# Nanobody mutations against a phage head-tail adaptor

The target is a phage head-tail adaptor from Paracoccaceae, possibly a single domain of it.

Target sequence: MIKADFYKPTITKGDYQEDILSWAHQFSSGVKTKTVTFKDILAAQQSVSDVSLLVYCRKNPNTMAIESNWQVELAGDRYEVNGIDANPSNRAEIILYCERVTP

Starting nanobody, numbered sequentially along the chain: QVQLQESGGGLVQAGSSLRLACAATGSDSIIVFFGWYRQAPGKQRGMVAIIKMDRKAYYADSVKGRFTISRDNAKNTVYLQMNSLKPEDTATYYCHAFAVPTDDDDPDQEQYWGQGTQVTVSS

Folding the sequences together gives this model.
Amino acid sequence: MIKADFYKPTITKGDYQEDILSWAHQFSSGVKTKTVTFKDILAAQQSVSDVSLLVYCRKNPNTMAIESNWQVELAGDRYEVNGIDANPSNRAEIILYCERVTP
Amino acid sequence: QVQLQESGGGLVQAGSSLRLACAATGSDSIIVFFGWYRQAPGKQRGMVAIIKMDRKAYYADSVKGRFTISRDNAKNTVYLQMNSLKPEDTATYYCHAFAVPTDDDDPDQEQYWGQGTQVTVSS
């Protein structure tokens, strides 16, 4: 179990009506991670530039609120939530597909 | 454990449009990529379009601006909207999926291919 911090994107208007993106901390949770490993193929080569994880969260009201484009911080790195598997077949977990955010 | 079923191919005249669909069914996997590939007789199979789970898409130069790939993550289905079809687009079109098992104990990623659907574009 690794501590993960979850952030929701928040858009506000600047002085000139421009969108300003900020990240609002929502909650922390213990998670498990699995590094996504790609075999050598043309499609996988196009995605190799990003570090990808499966993030396993306990299903609860906090984690059930996670949406695509939220970010999660764990082990000193920041990741974007690109996909969510909220498996209805009685898993006690939610599985997130995440890609590392480059500064 | 993932099965891919293509549909939507056919015979059309140049300048027409077609929409291909491919539904993925089966195992507990997250499909990271969907792709469309095509193969004309006597040629190697080539990439047409790829779409990631976040919906970023990549196209071969020969179809850019004419074809649009999209995906419905809730239905595990990928689509290829093909506009302004040319005779050079004649090929068997294959659905491709790159999937990662969600089970902790499963091996790493697997690739899957559909059986193919024929697209024929006449002059």

All structures and binding effects here are computed, not measured.

## D54S + D104Y

The first candidate carries D54S + D104Y, and the modelled interface improves. In CDR2, Ser54 keeps the contact with target Asn82 but removes a negative charge beside target Glu99. In CDR3, Asp104 formed a salt bridge with target Lys32 and touched Tyr56. Tyr104 gives up that bridge, lies against the target's Lys32, Thr33, Lys34 and Tyr56, and makes backbone hydrogen bonds with Thr33 and Lys34. Less repulsion and broader packing could both contribute. This becomes the current lead.

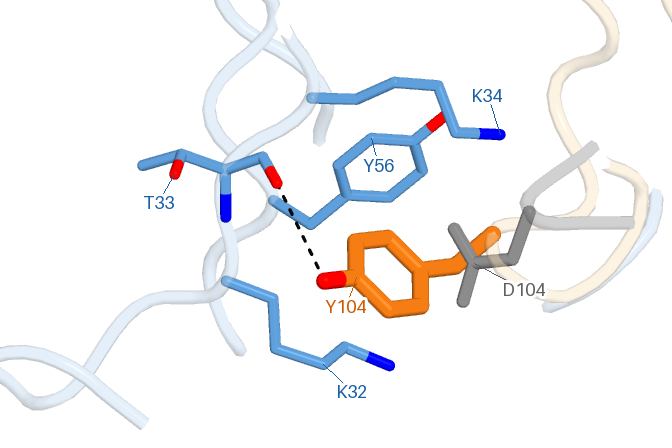
D104Y beside target Lys32, Thr33, Lys34 and Tyr56, with the old side chain gray, the new one orange and the target blue. Each close-up shows one of several predicted models, with close polar atoms joined by dashes; the text follows the consensus of the predictions, so the two can differ.

## I30V + Y104N

With I30V + Y104N, predicted binding is reduced. Ile30 in CDR1 reaches target Leu54, Asp85 and Ile95, whereas the shorter valine reaches only Ile95. Asn104 still touches target Lys32 and Tyr56 but loses the hold on Thr33 and Lys34. Both mutations shrink the contact surface, so either could be responsible.

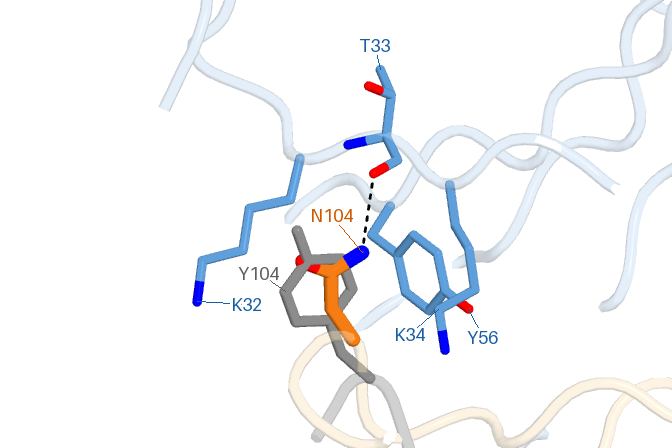
Y104N with target Lys32, Thr33, Lys34 and Tyr56.

## Y58A

Y58A leaves predicted binding essentially unchanged. The CDR2 tyrosine rested against target Gln46, while alanine only grazes Val48. Contacts elsewhere are both gained and lost, and the ring appears dispensable. The current lead stays.

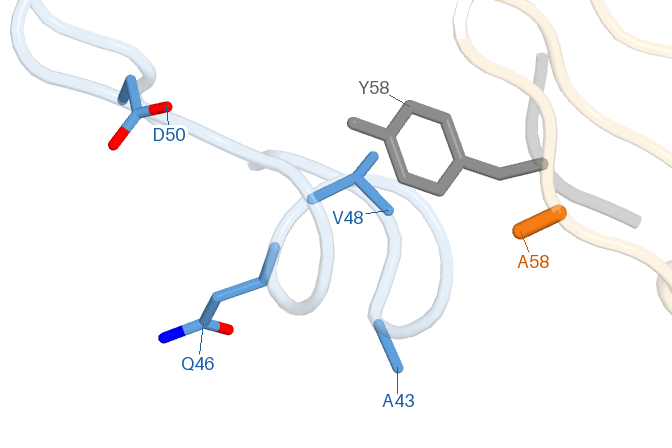
Y58A near target Ala43, Gln46, Val48 and Asp50.

## H96R + Q109M

The predicted effect of H96R + Q109M, both in CDR3, is neutral. His96 had no stable partner, while arginine meets target Phe38 and forms a salt bridge with Asp40. Methionine loses the hydrogen bond from Gln109 to the backbone of target Thr35 and only brushes Val36. The binder shifts, and gains may offset losses. Neither mutation is kept.

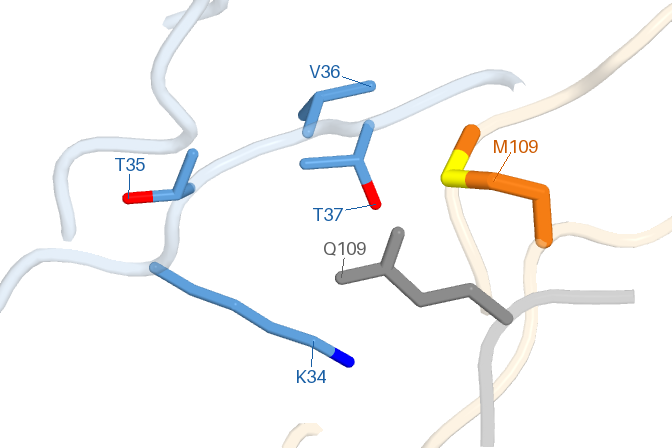
Q109M alongside target Lys34, Thr35, Val36 and Thr37.

## V100I

For V100I in CDR3, the modelled interface holds level. Isoleucine preserves valine's contact with target Leu54 and extends to Val36. This hydrophobic patch seems to accept either side chain, and the current lead retains valine.

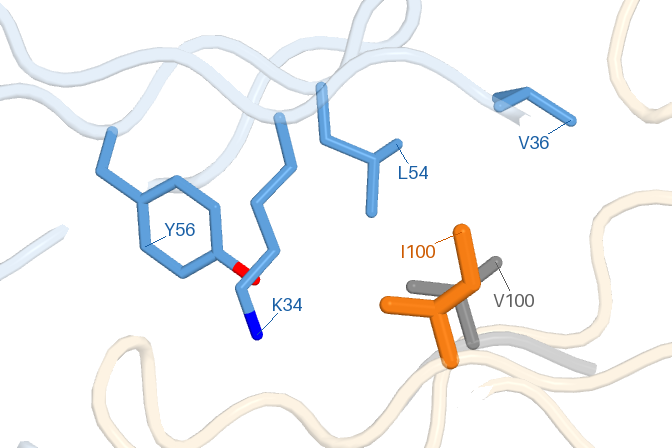
V100I among target Lys34, Val36, Leu54 and Tyr56.

## S54F

S54F is expected to reduce affinity. Serine touched target Asn82, and phenylalanine also reaches Gly83 and Tyr97. However, the binder moves: its Val32 leaves target Tyr97, and its Met53 leaves Gly83. The ring probably displaces neighbours from surface they already covered.

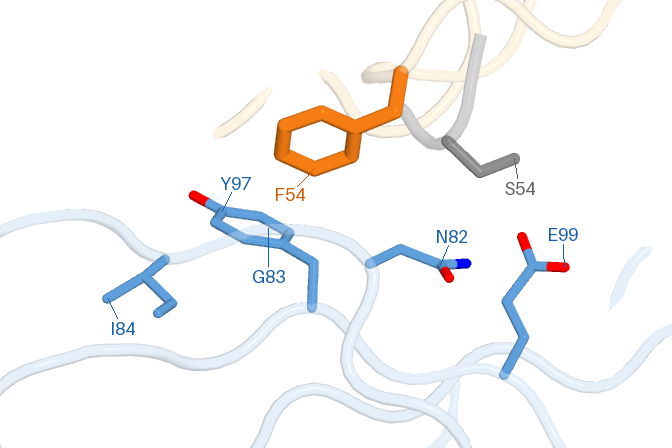
S54F with target Asn82, Gly83, Ile84, Tyr97 and Glu99.

## I50Y

Predicted binding is unchanged by I50Y in CDR2. Isoleucine made no persistent contact, while tyrosine reaches Leu42 on a target helix. The added contact brings no evident benefit, and the mutation is not carried forward.

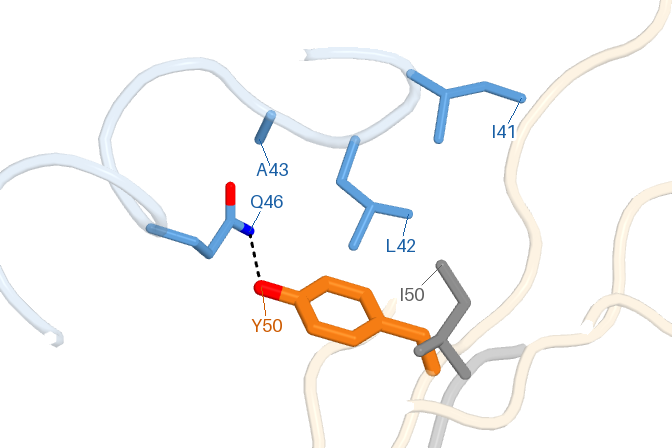
I50Y near target Ile41, Leu42, Ala43 and Gln46.

## T102S

T102S in CDR3 has a positive predicted effect. Threonine hydrogen-bonded to target Ser89 and leaned on Ile95. Serine instead makes a backbone hydrogen bond with Asn87 and sits against Pro88. Removing the methyl branch may let CDR3 settle against this target loop. Elsewhere, binder Phe33 gains target Val36 and Ser52, and binder Tyr37 hydrogen-bonds to target Asp40. The candidate becomes the current lead.

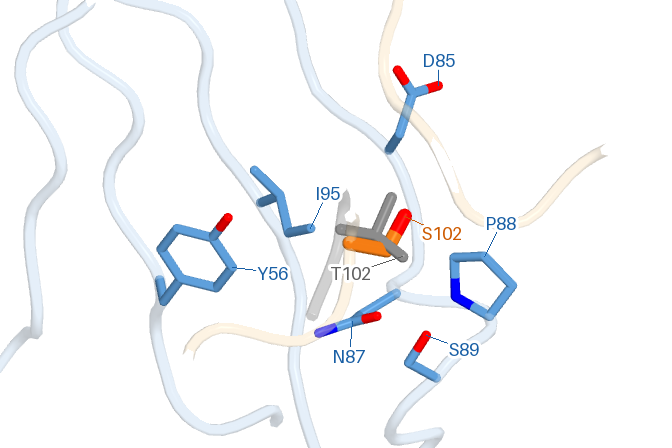
T102S with target Tyr56, Asp85, Asn87, Pro88, Ser89 and Ile95.

## S54N + S102T

With S54N + S102T, the modelled interface deteriorates. Ser54 in the current lead hydrogen-bonds to target Glu99, whereas asparagine touches Asn82 and Glu99 without that bond. Thr102 returns to target Ser89 and Ile95 and loses the backbone bond with Asn87. This agrees with the preference for serine at 102, though Asn54 may add to the cost.

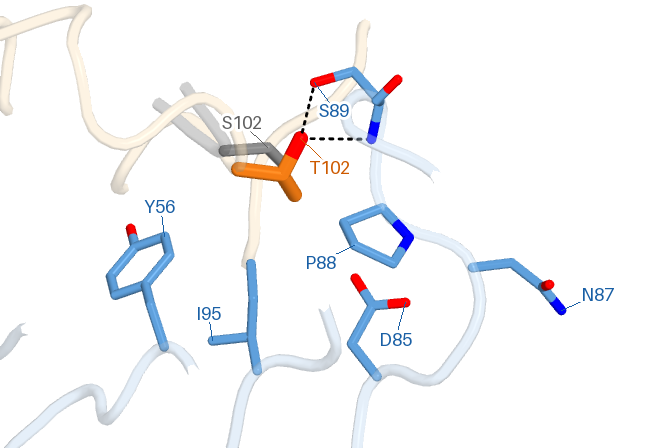
S102T beside target Tyr56, Asp85, Asn87, Pro88, Ser89 and Ile95.

## S102V

S102V reduces predicted binding. Valine touches target Ile95 but gives up Asn87 and Pro88, and binder Ser54 loses its bond to target Glu99. Valine and threonine both branch at the beta carbon and both trail serine, suggesting that shape matters here.

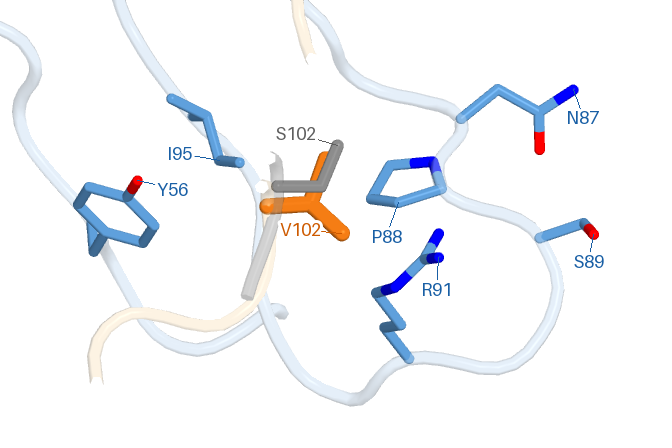
S102V with target Tyr56, Asn87, Pro88, Ser89, Arg91 and Ile95.

## H96Y + Y104Q

The predicted effect of H96Y + Y104Q is strongly negative. His96 now touches target Phe38, and tyrosine does the same. Gln104 keeps only target Tyr56, losing the packing and hydrogen bonds along the Lys32 to Lys34 strand. That loss is the likelier cause, although the mutations are not tested separately.

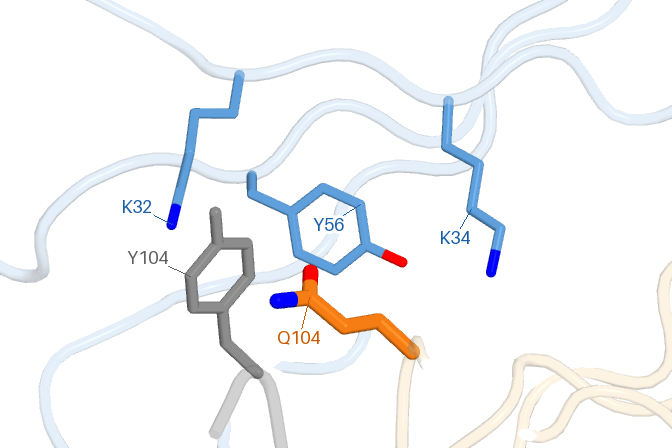
Y104Q with target Lys32, Lys34 and Tyr56, the old binder overlaid on the new pose.

## S54T

S54T is expected to reduce affinity sharply. Threonine keeps target Asn82 and adds Tyr97, but the hydrogen bond to Glu99 disappears. Binder Phe33 also loses target Ile41 and Ser52. The extra methyl may keep the hydroxyl from lining up, which would suggest little room for anything larger than serine.

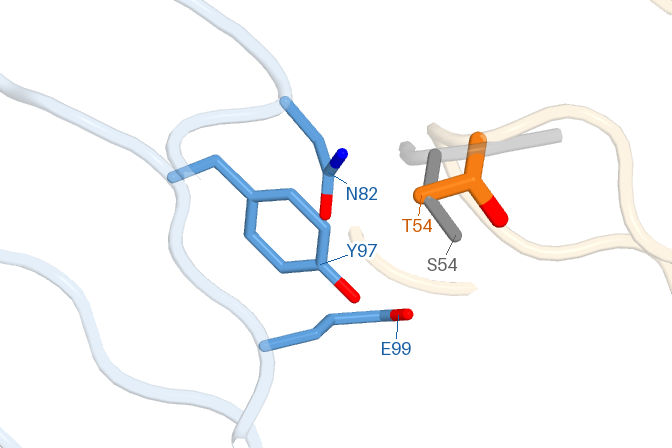
S54T beside target Asn82, Tyr97 and Glu99.

## D28N

D28N in CDR1 makes no appreciable difference to predicted binding. Aspartate and asparagine both just skim target Pro88 and Ser89, so charge seems unimportant at this edge. Asp28 stays.

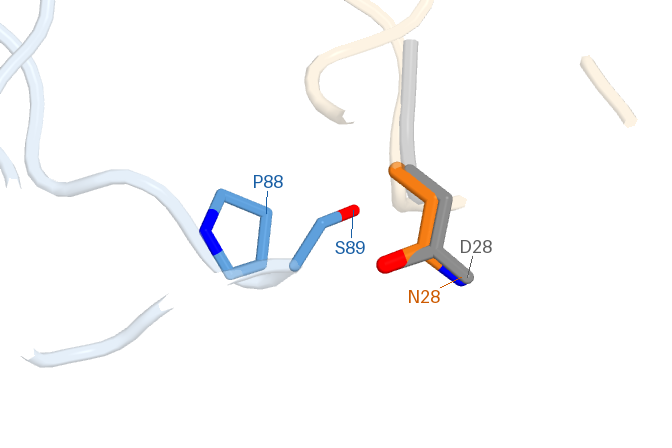
D28N near target Pro88 and Ser89.

## F33L + M53R

F33L + M53R is expected to enhance affinity. In CDR1, Leu33 keeps the phenylalanine's hydrophobic contacts with target Phe38 and Ile41 while releasing Val36 and Ser52. In CDR2, Met53 lay against target Tyr97. Arginine preserves that contact, reaches Gly83 and forms a salt bridge with Asp85. Charge pairing is a plausible source of the gain, but leucine may also help, as binder Ile30 and Val32 pick up target Leu54 and Phe38, respectively. Both mutations enter the current lead.

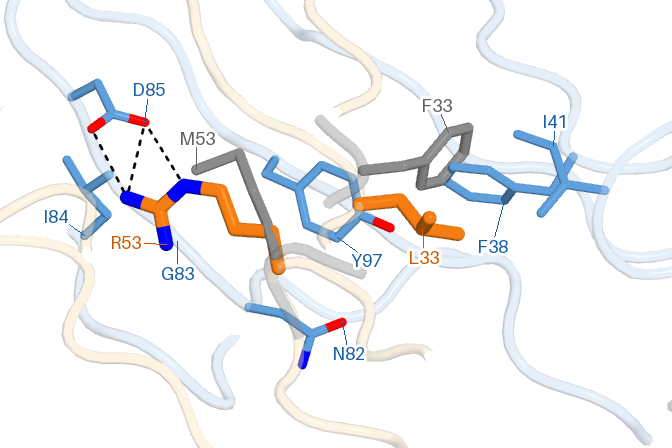
F33L + M53R with target Phe38, Ile41, Asn82, Gly83, Ile84, Asp85 and Tyr97.

## R53F + V100M

The modelled interface deteriorates with R53F + V100M. Phe53 still covers target Gly83 and Tyr97 but cannot pair with Asp85. Met100 extends beyond target Leu54 to Lys34 and Val36, while binder Asp103 loses its backbone bond with Lys34. Either mutation could account for the decline.

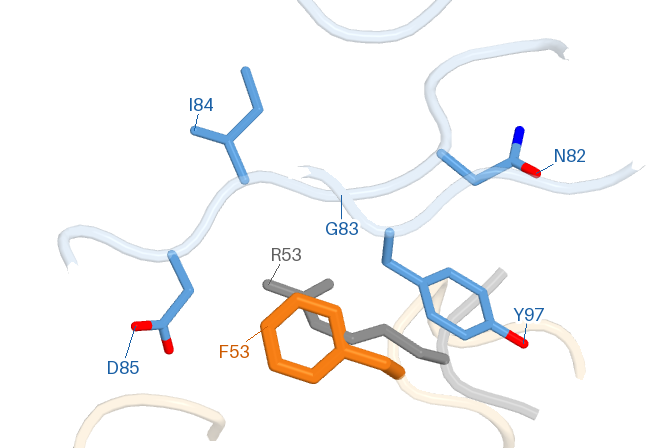
R53F with target Asn82, Gly83, Ile84, Asp85 and Tyr97.

## R53F + S54N

For R53F + S54N, the predicted effect is negative. Phe53 again forfeits the salt bridge with target Asp85. Asn54 hydrogen-bonds to target Asn82 and touches Tyr97, abandoning Glu99. Both Phe53 candidates fall behind, which supports a role for arginine's charge without isolating it.

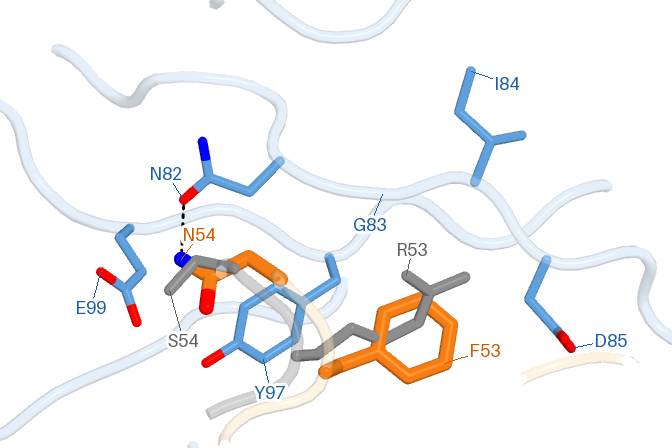
R53F + S54N beside target Asn82, Gly83, Ile84, Asp85, Tyr97 and Glu99.

## K56T + Y58L

K56T + Y58L, both in CDR2, leaves predicted binding about the same. Lys56 had no lasting contact, and threonine only grazes target Glu99. Tyr58 now rests on target Leu42 and Gln45, whereas leucine just brushes Gln45. As with alanine, losing the ring costs little. The current lead stands.

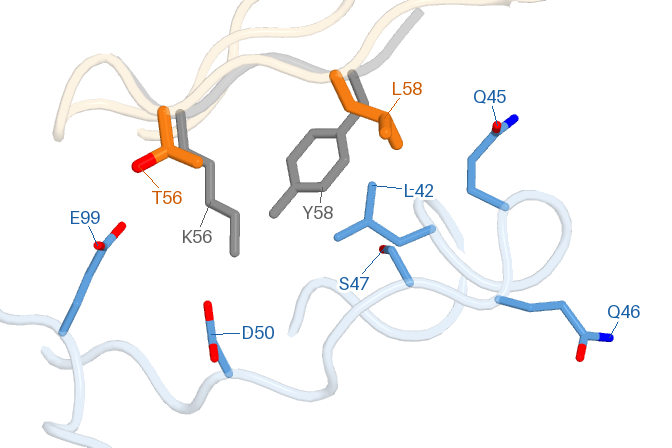
K56T + Y58L near target Leu42, Gln45, Gln46, Ser47, Asp50 and Glu99.

## K52T + P101I

Predicted binding is greatly reduced by K52T + P101I. Lys52 in CDR2 lies against target Phe38 and forms salt bridges with Asp50 and Glu99, while threonine offers only a hydrogen bond to Glu99. In CDR3, Pro101 makes a backbone hydrogen bond with target Tyr56, but isoleucine finds no consistent partner. The binder shifts, and its Ile30 leaves target Leu54 and Ile95. Lost charge pairing and a less constrained CDR3 may both contribute.

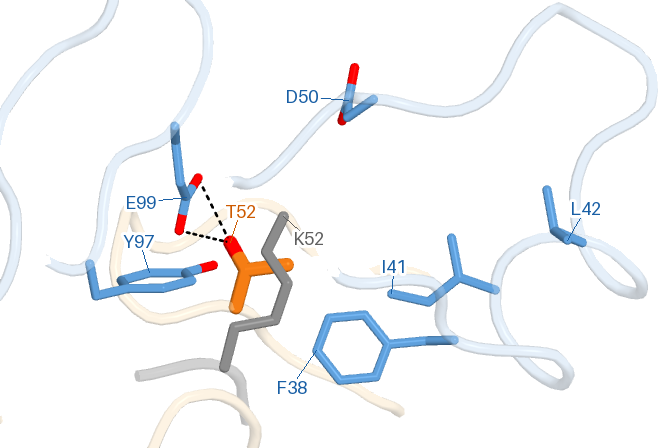
K52T with target Phe38, Ile41, Leu42, Asp50, Tyr97 and Glu99.

## K52L + R53M

With K52L + R53M, the modelled interface deteriorates severely. Leu52 keeps target Phe38, and Met53 touches Asp85 and Tyr97, but the salt bridges to Asp50, Glu99 and Asp85 all vanish. Hydrophobic contact apparently cannot replace positive charge against this acidic surface.

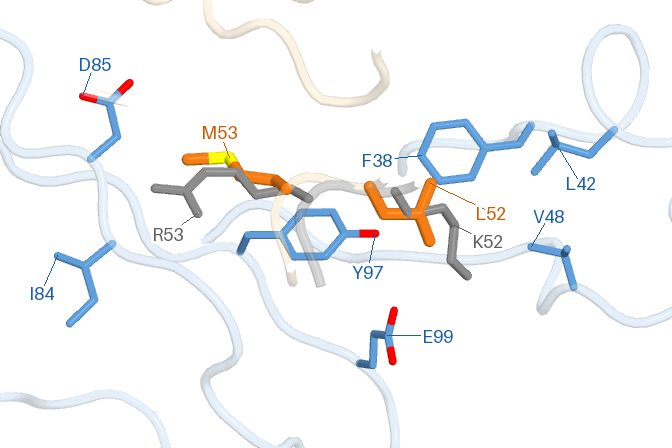
K52L + R53M with target Phe38, Leu42, Val48, Ile84, Asp85, Tyr97 and Glu99.

## The resulting design

The best design carries F33L + M53R + D54S + T102S + D104Y. Its predicted binding is greatly improved over the start, and its interface is modelled with confidence.

Final sequence: QVQLQESGGGLVQAGSSLRLACAATGSDSIIVLFGWYRQAPGKQRGMVAIIKRSRKAYYADSVKGRFTISRDNAKNTVYLQMNSLKPEDTATYYCHAFAVPSDYDDPDQEQYWGQGTQVTVSS

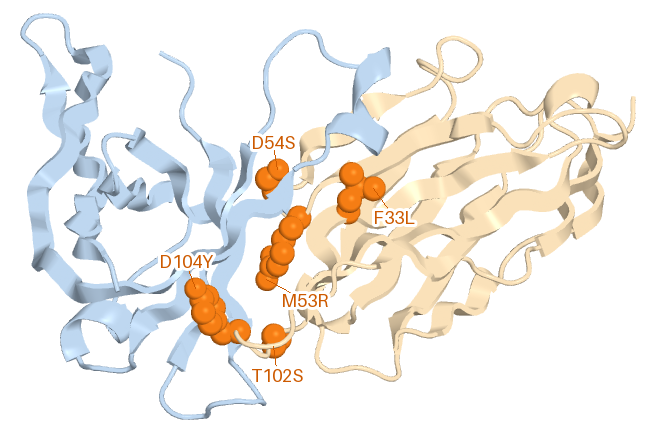
The final complex, with the target pale blue, the binder pale orange and side chains that differ from the start as orange spheres.

## What the predictions favor for this target

In CDR2, the predictions favor long, positive side chains: Lys52 facing target Asp50 and Glu99, and Arg53 facing Asp85. Next to them, position 54 does best as a small serine that can hydrogen-bond to Glu99.

In CDR3, they favor serine at 102 against the target's Asn87 and Pro88 loop, and tyrosine at 104 along the Lys32 to Lys34 strand and Tyr56. Binder Ile30, Val32, Leu33, Phe98 and Val100 supply hydrophobic cover for target Val36, Phe38, Ile41, Leu54, Ile95 and Tyr97.

The predictions argue against bulk or branching at binder positions 54 and 102. On the evidence of paired mutations, they also disfavor uncharged residues at 52 and 53, a negative charge at 54, smaller polar residues at 104 and possibly losing Pro101. Positions 28, 50, 56 and 58 tolerate the changes tried, and an added contact does not by itself improve predicted binding.